Student: How does a small protein grip a site where an exposed strand and hydrophobic side chains lie among charged residues? The target is a phosphoesterase from Bacillota.

Target sequence: MRIVVMSDSHMMVSALLDIIERHKDNADLFLFLGDGNKDLDTALQLHPDIKIDRVSGNCDFMSDLPASKVIEFGGKKILFTHGHPYNVKYGYQMLCSEAKSISADIVLFGHTHIPYVETIDSIHYMNPGSARDGNYGIVDIEPSGILMYNAKI

Starting minibinder: MIVNLDVRPDPDAPGYRPRAPGYSSADDVLSAQIYAPDGAEAAMRAILARAEERDGVPFRRRR

Tutor: It has to make up for the water it displaces, matching polar groups while covering nonpolar ones. Both the structures and the effects we discuss, judged at the interface, are computed rather than measured. Each design mutates the parent, the best binder so far.

Student: What do p.Pro18Glu and p.Arg19Leu do?

Tutor: They are predicted to be very harmful. In the parent, these loop residues only graze target Arg22 and Ile153, respectively. The mutant cannot be placed reliably, so contacts offer no explanation, though losing proline might loosen the loop.

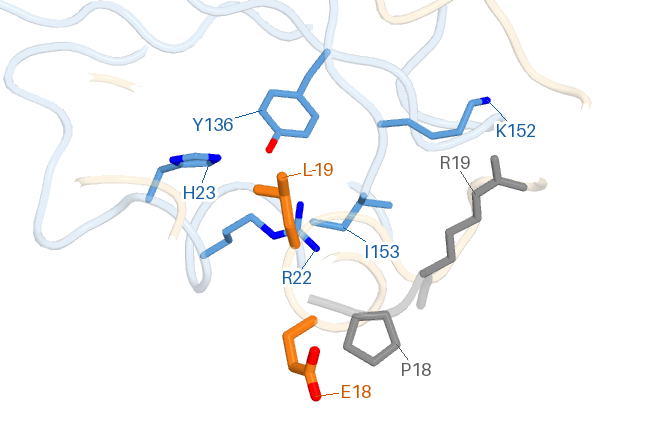
Mutations p.Pro18Glu and p.Arg19Leu overlaid on the parent's pose near target Arg22 and Ile153, with old side chains gray, new ones orange and target residues blue. Throughout, dashed lines are the polar contacts of just the one model drawn; the discussion ignores those that don't recur across predictions.

Student: And p.Tyr23Phe with p.Ile47Leu?

Tutor: Also very harmful, by prediction, and the binding mode becomes uncertain. The parent's loop Tyr23 nestles against target Met12, Ala15 and Ile153 and hydrogen-bonds to target Asp18, while its helical Ile47 meets target Leu147. Phenylalanine lacks the bonding hydroxyl, a plausible cost, but either mutation could be responsible.

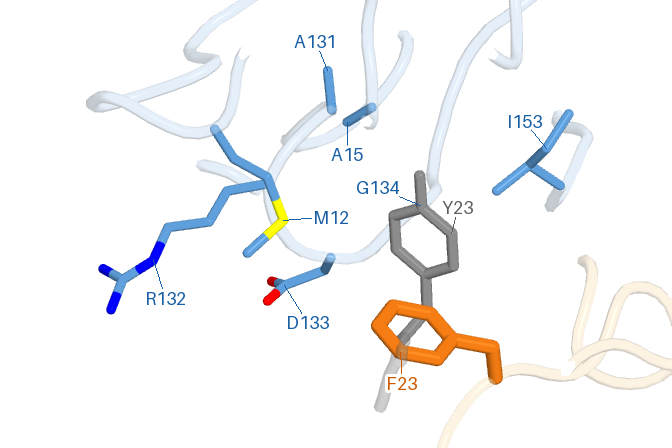
Mutation p.Tyr23Phe overlaid on the parent's pose near target Met12, Ala15 and Ile153.

Student: What about p.Ala20Pro and p.Ala36Leu?

Tutor: The pair is predicted to be helpful and enters the parent. Pro20 keeps alanine's contact with target Ile153, and binder Arg19 gains a hydrogen bond to that residue's backbone. Strand position 36 stays peripheral, although binder Pro37 now meets target Ser144. Proline may steady the loop, but its share isn't isolated.

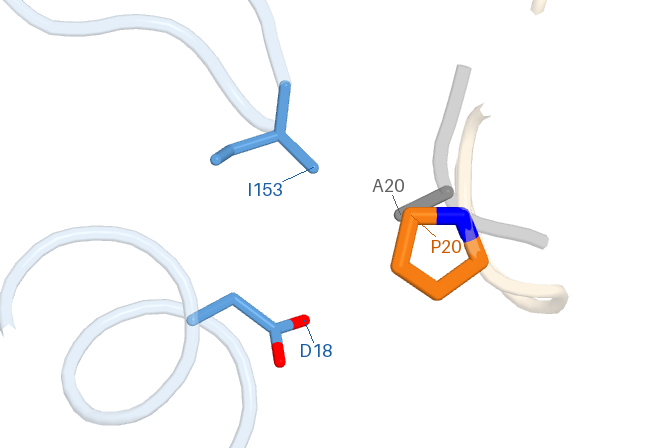
Mutation p.Ala20Pro beside target Asp18 and Ile153.

Student: How do p.Ser31Gly and p.Arg54Tyr fare?

Tutor: They come out as severely harmful, with no dependable placement. The parent's Ser31 pairs backbones with target Asn150, and its helical Arg54 forms a salt bridge with target Asp140. Glycine may slacken the strand, and tyrosine cannot supply the charge.

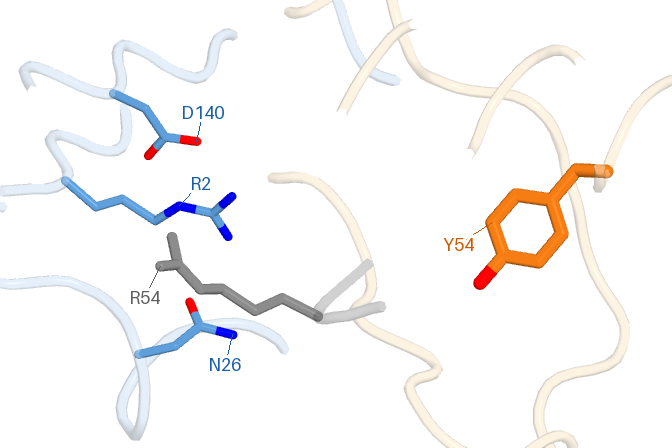
Mutation p.Arg54Tyr overlaid on the parent's pose near target Arg2, Asn26 and Asp140.

Student: And p.Ser24Ala, p.Gln33Thr and p.Tyr35Trp?

Tutor: This design is predicted to be harmful. On the strand, Thr33 keeps the backbone bond to target Met148 but loses glutamine's hydrogen bonds to target Glu118 and Thr119, perhaps for lack of reach. Trp35 contacts target His124 and Ile146 as tyrosine does, and loop position 24 has no lasting contact either way.

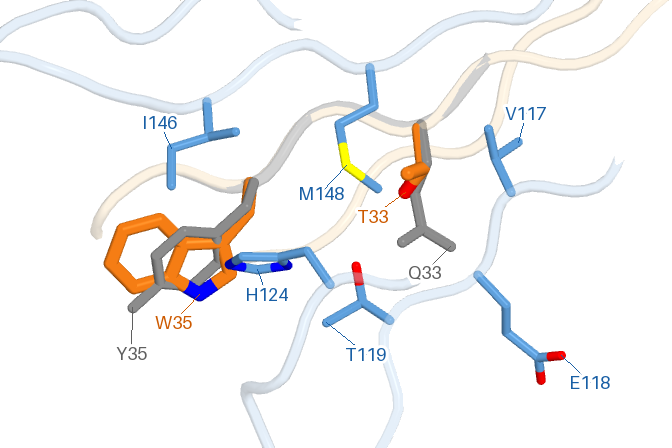
Mutations p.Gln33Thr and p.Tyr35Trp near target Glu118, Thr119, His124 and Ile146.

Student: What follows from p.Ser31Ala, p.Leu36Thr and p.Ile47Phe?

Tutor: A strongly harmful effect is predicted. Ala31 preserves backbone pairing and Thr36 stays peripheral. Phe47 extends isoleucine's contacts to target Asp140 and Ile146, yet binder Gln33 loses its bond to target Glu118, and binder Tyr35 and Pro37 lose packing. The bulky ring may disturb the fit.

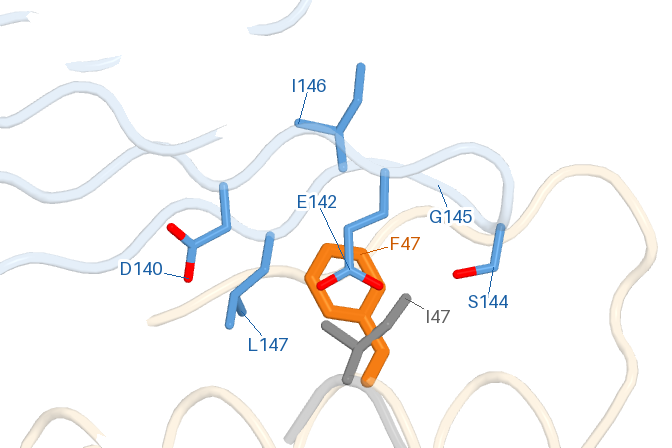
Mutation p.Ile47Phe near target Asp140, Glu142 and Leu147.

Student: How about p.Leu30Ser with p.Pro37Asn?

Tutor: They look harmless in the prediction, and the parent stays. On the strand, Ser30 trades leucine's broader packing for a hydrogen bond to the backbone of target Asn150. Loop Asn37 adds bonds to the backbone of target Pro143 and Ser144. Polar gains may offset the lost packing.

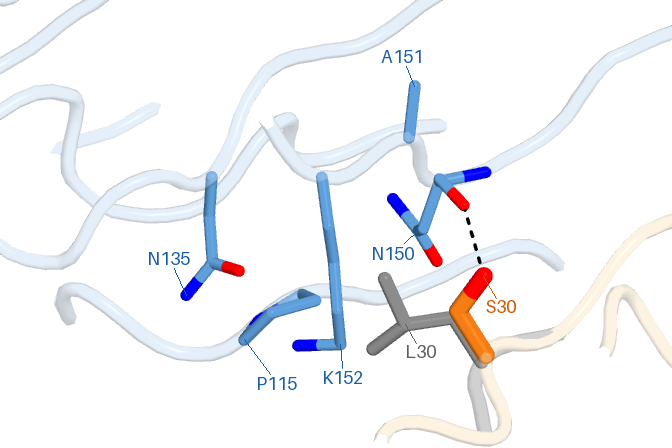
Mutation p.Leu30Ser near target Pro115, Asn150 and Lys152.

Student: And p.Ile2Thr, p.Asp28Glu and p.Pro58Thr?

Tutor: These are predicted to be helpful, and all are carried forward. The longer Glu28 keeps the loop's salt bridge to target Lys152 and also lies against it, which may help. Thr2 has less contact with target Thr119 than isoleucine, and position 58 remains without a steady partner. Binder Arg54 loses its bridge to target Asp140, so contacts explain the gain only partly.

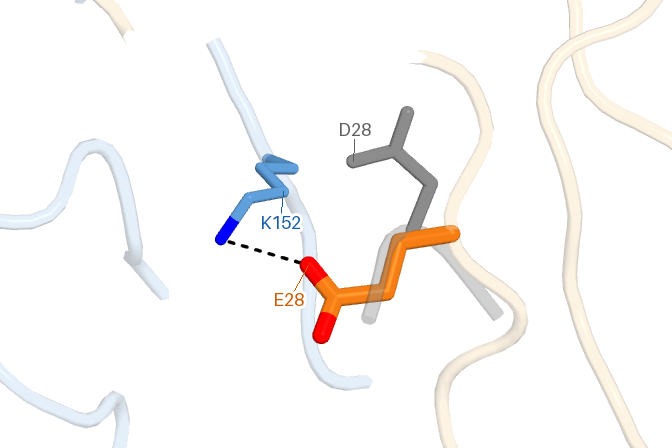
Mutation p.Asp28Glu beside target Lys152.

Student: What happens with p.Leu5Ile, p.Val7Met and p.Ala51Glu?

Tutor: Together they are predicted to be very harmful. Strand positions 5 and 7 keep similar contacts. On the helix, Glu51 replaces a small residue making little contact. It bridges to target Arg2 but approaches target Asp140 and Glu142, whose repulsion may outweigh that attraction.

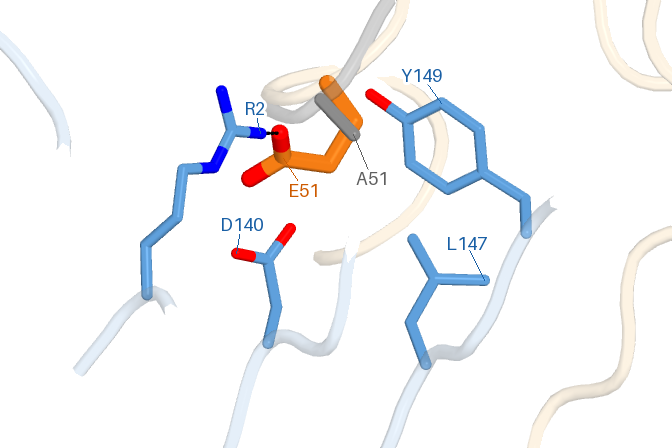
Mutation p.Ala51Glu near target Arg2, Asp140 and Leu147.

Student: And p.Asp55Tyr with p.Phe59Leu?

Tutor: Highly harmful, the prediction says. Helical Tyr55 hydrogen-bonds to target Arg2 and Asp140 but gives up aspartate's salt bridge to that arginine. Leu59 loses phenylalanine's hold on target Leu147 and Tyr149, and binder Ile34 and Leu48 also leave that leucine. Lost charge and lost hydrophobic cover could both matter.

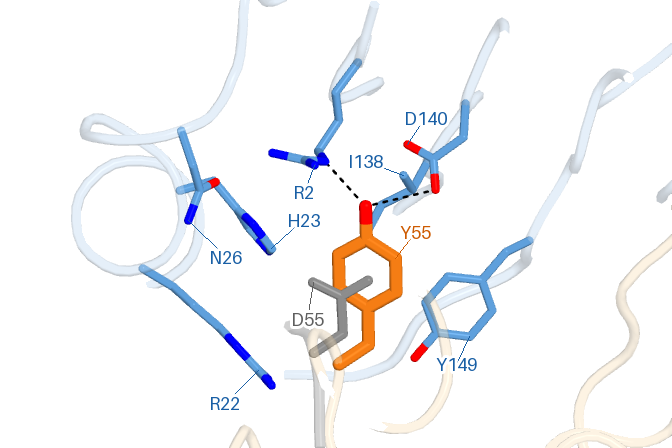
Mutation p.Asp55Tyr near target Arg2, Asp140 and Tyr149.

Student: What of p.Glu28Asp and p.Leu30Phe?

Tutor: They are predicted to be harmless, leaving the parent in place. Asp28 retains the bridge to target Lys152 without the packing, and Phe30 keeps target Asn150 and Lys152 but loses target Ala151. This reversal cautions against crediting Glu28 alone for the earlier gain.

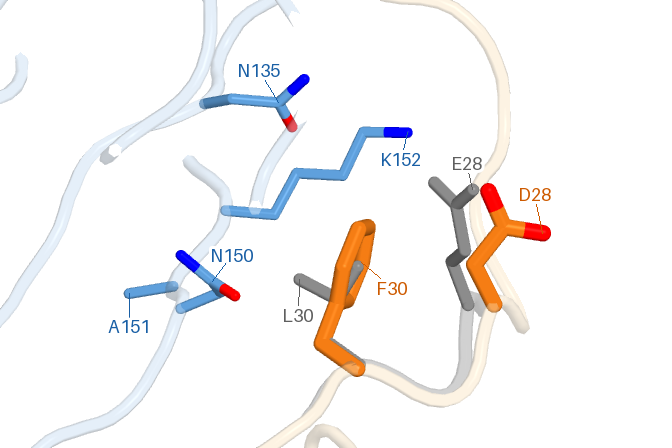
Mutations p.Glu28Asp and p.Leu30Phe near target Asn150, Ala151 and Lys152.

Student: And p.Arg17His with p.Arg50Met?

Tutor: The predicted effect is neutral, so neither is kept. Loop His17 rests against target Arg22, as arginine does. Helical Met50 gives up a salt bridge to target Glu142, suggesting that this bridge is dispensable.

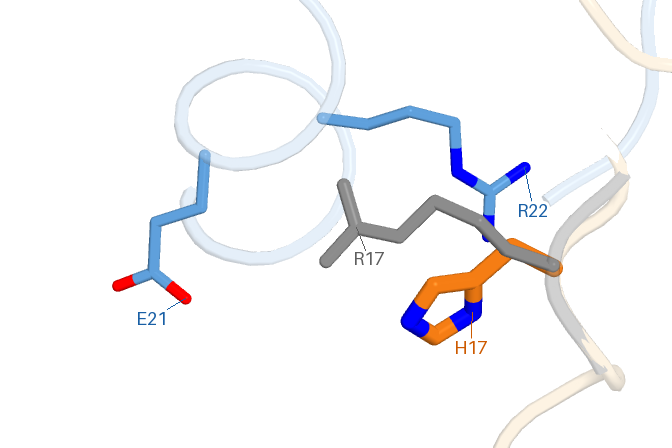
Mutation p.Arg17His near target Glu21 and Arg22.

Student: What do p.Ala32Pro, p.Ala40Gln and p.Ile47Ala bring?

Tutor: They are expected to be very harmful. Pro32 still meets target Tyr149, but binder Ser31 loses its backbone bond to target Asn150, plausibly because proline distorts the strand. Ala47 also loses isoleucine's contacts with target Gly145 and Leu147. Closer contact between loop Gln40 and target Ser144 apparently cannot compensate.

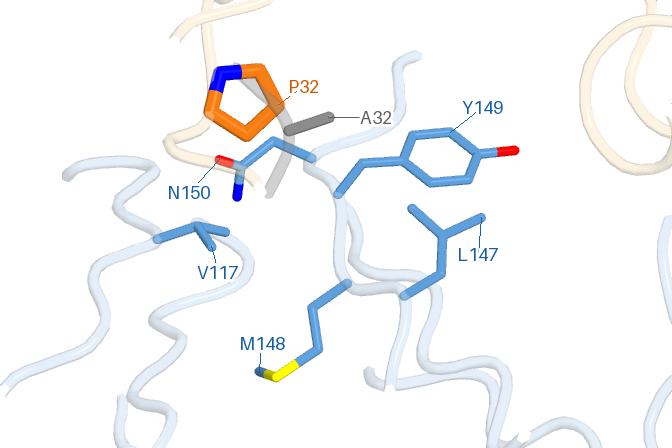
Mutation p.Ala32Pro near target Val117, Tyr149 and Asn150.

Student: How about p.Ala43Ser and p.Asp55Trp?

Tutor: This helix pair is predicted to be severely harmful. Position 43 just brushes target Ser144 either way. Trp55 lies against target Arg2, His23 and Asn26, but loses the salt bridge and the hydrogen bond to target Tyr149. An aromatic ring again seems a poor substitute for the acid.

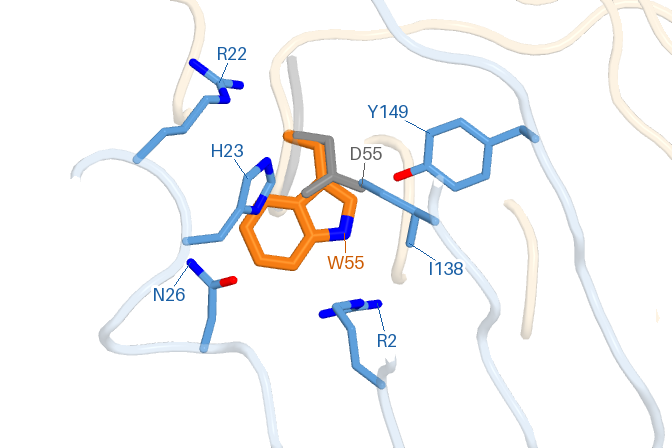
Mutation p.Asp55Trp near target Arg2, His23 and Asn26.

Student: And p.Leu30Asn with p.Asp55Glu?

Tutor: Harmless, by prediction, though not adopted. Asn30 hydrogen-bonds to the backbone of target Asn150 while losing target Ala151. Glu55 loses the bond to target Tyr149 but bridges to target Arg2 and Arg22. Set beside the aromatic replacements, this suggests that negative charge is what matters there.

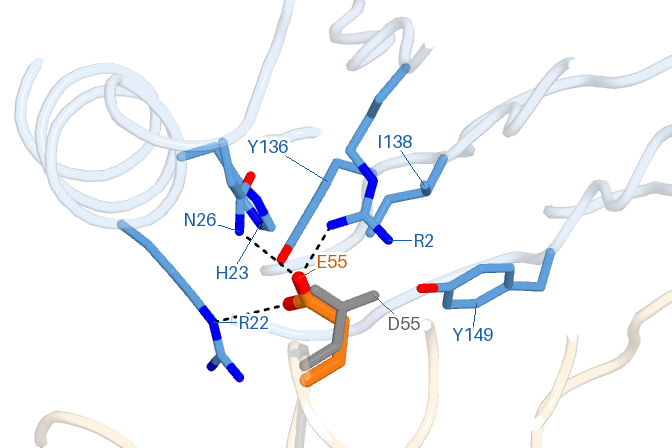
Mutation p.Asp55Glu near target Arg2, Arg22 and Asn26.

Student: What do p.Leu30Ile and p.Ile34Leu do?

Tutor: They are predicted to be harmful. Both strand residues keep their partners: target Asn150, Ala151 and Lys152 for position 30, and target Leu147 for 34. Binder Ile47 loses target Gly145, while binder Arg54 regains its bridge. The contacts give no clear cause, though altered branching may affect the fit.

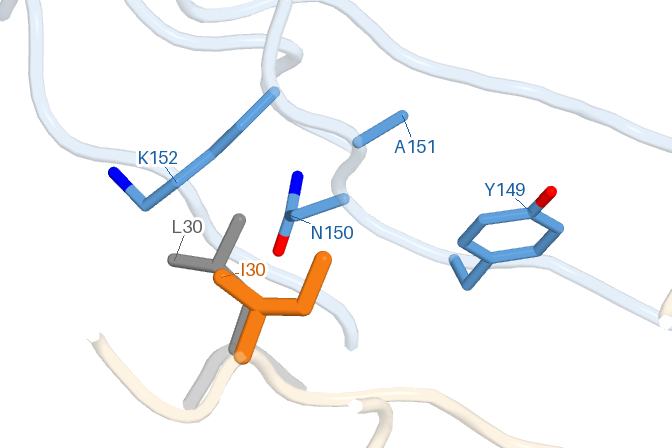
Mutation p.Leu30Ile near target Asn150, Ala151 and Lys152.

Student: And p.Thr2His, p.Gln33Ala and p.Phe59Leu?

Tutor: The prediction is a harmful effect. Position 2 remains marginal. Ala33 keeps its backbone pairing but loses target Glu118 and Thr119, while Leu59 leaves target Tyr149 and scarcely reaches target Leu147. These losses probably outweigh new contacts from binder Tyr35 and Leu36.

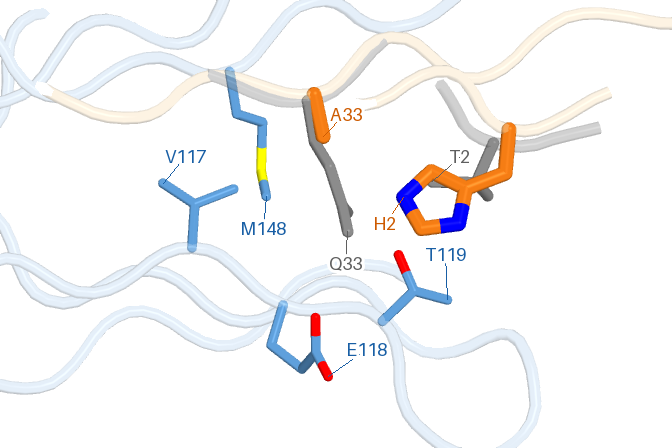
Mutations p.Gln33Ala and p.Thr2His near target Glu118, Thr119 and Met148.

Student: Which design is best overall?

Tutor: The one carrying p.Ile2Thr, p.Ala20Pro, p.Asp28Glu, p.Ala36Leu and p.Pro58Thr. It is predicted to be far better than the start, with a confidently modelled interface.

Its sequence: MTVNLDVRPDPDAPGYRPRPPGYSSADEVLSAQIYLPDGAEAAMRAILARAEERDGVTFRRRR

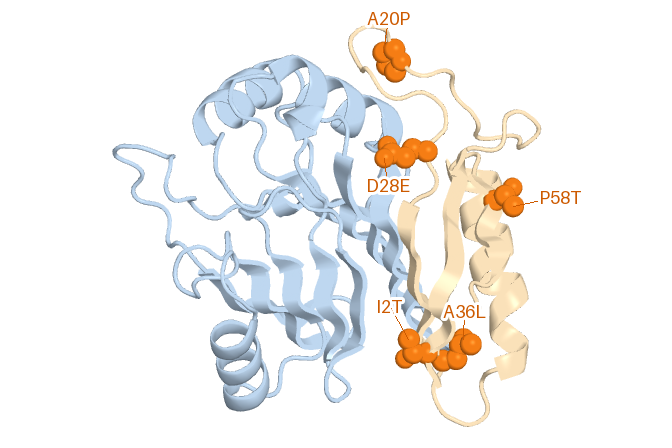
The final complex, with the target pale blue, the binder pale orange and side chains that differ from the start as orange spheres.

Student: So what does this target want from a binder?

Tutor: The predictions favor a strand whose positions 31, 33 and 35 pair backbones with target Asn150, Met148 and Ile146, with binder Gln33 reaching target Thr119. They favor hydrophobic cover of target Leu147 by binder Ile34, Ile47, Leu48 and Phe59, and an acid at 55 facing target Arg2. In the binder's loop, they favor Pro20 against target Ile153, Tyr23 bonding to target Asp18, and an acid at 28 beside target Lys152. Binder positions 17, 30 and 50 seem more forgiving.

They disfavor glycine or proline within the pairing strand, an acid at 51, aromatics at 55, shorter side chains at 33 or 59, and replacing Ile47. Because the mutations come in groups, each of these preferences is an inference.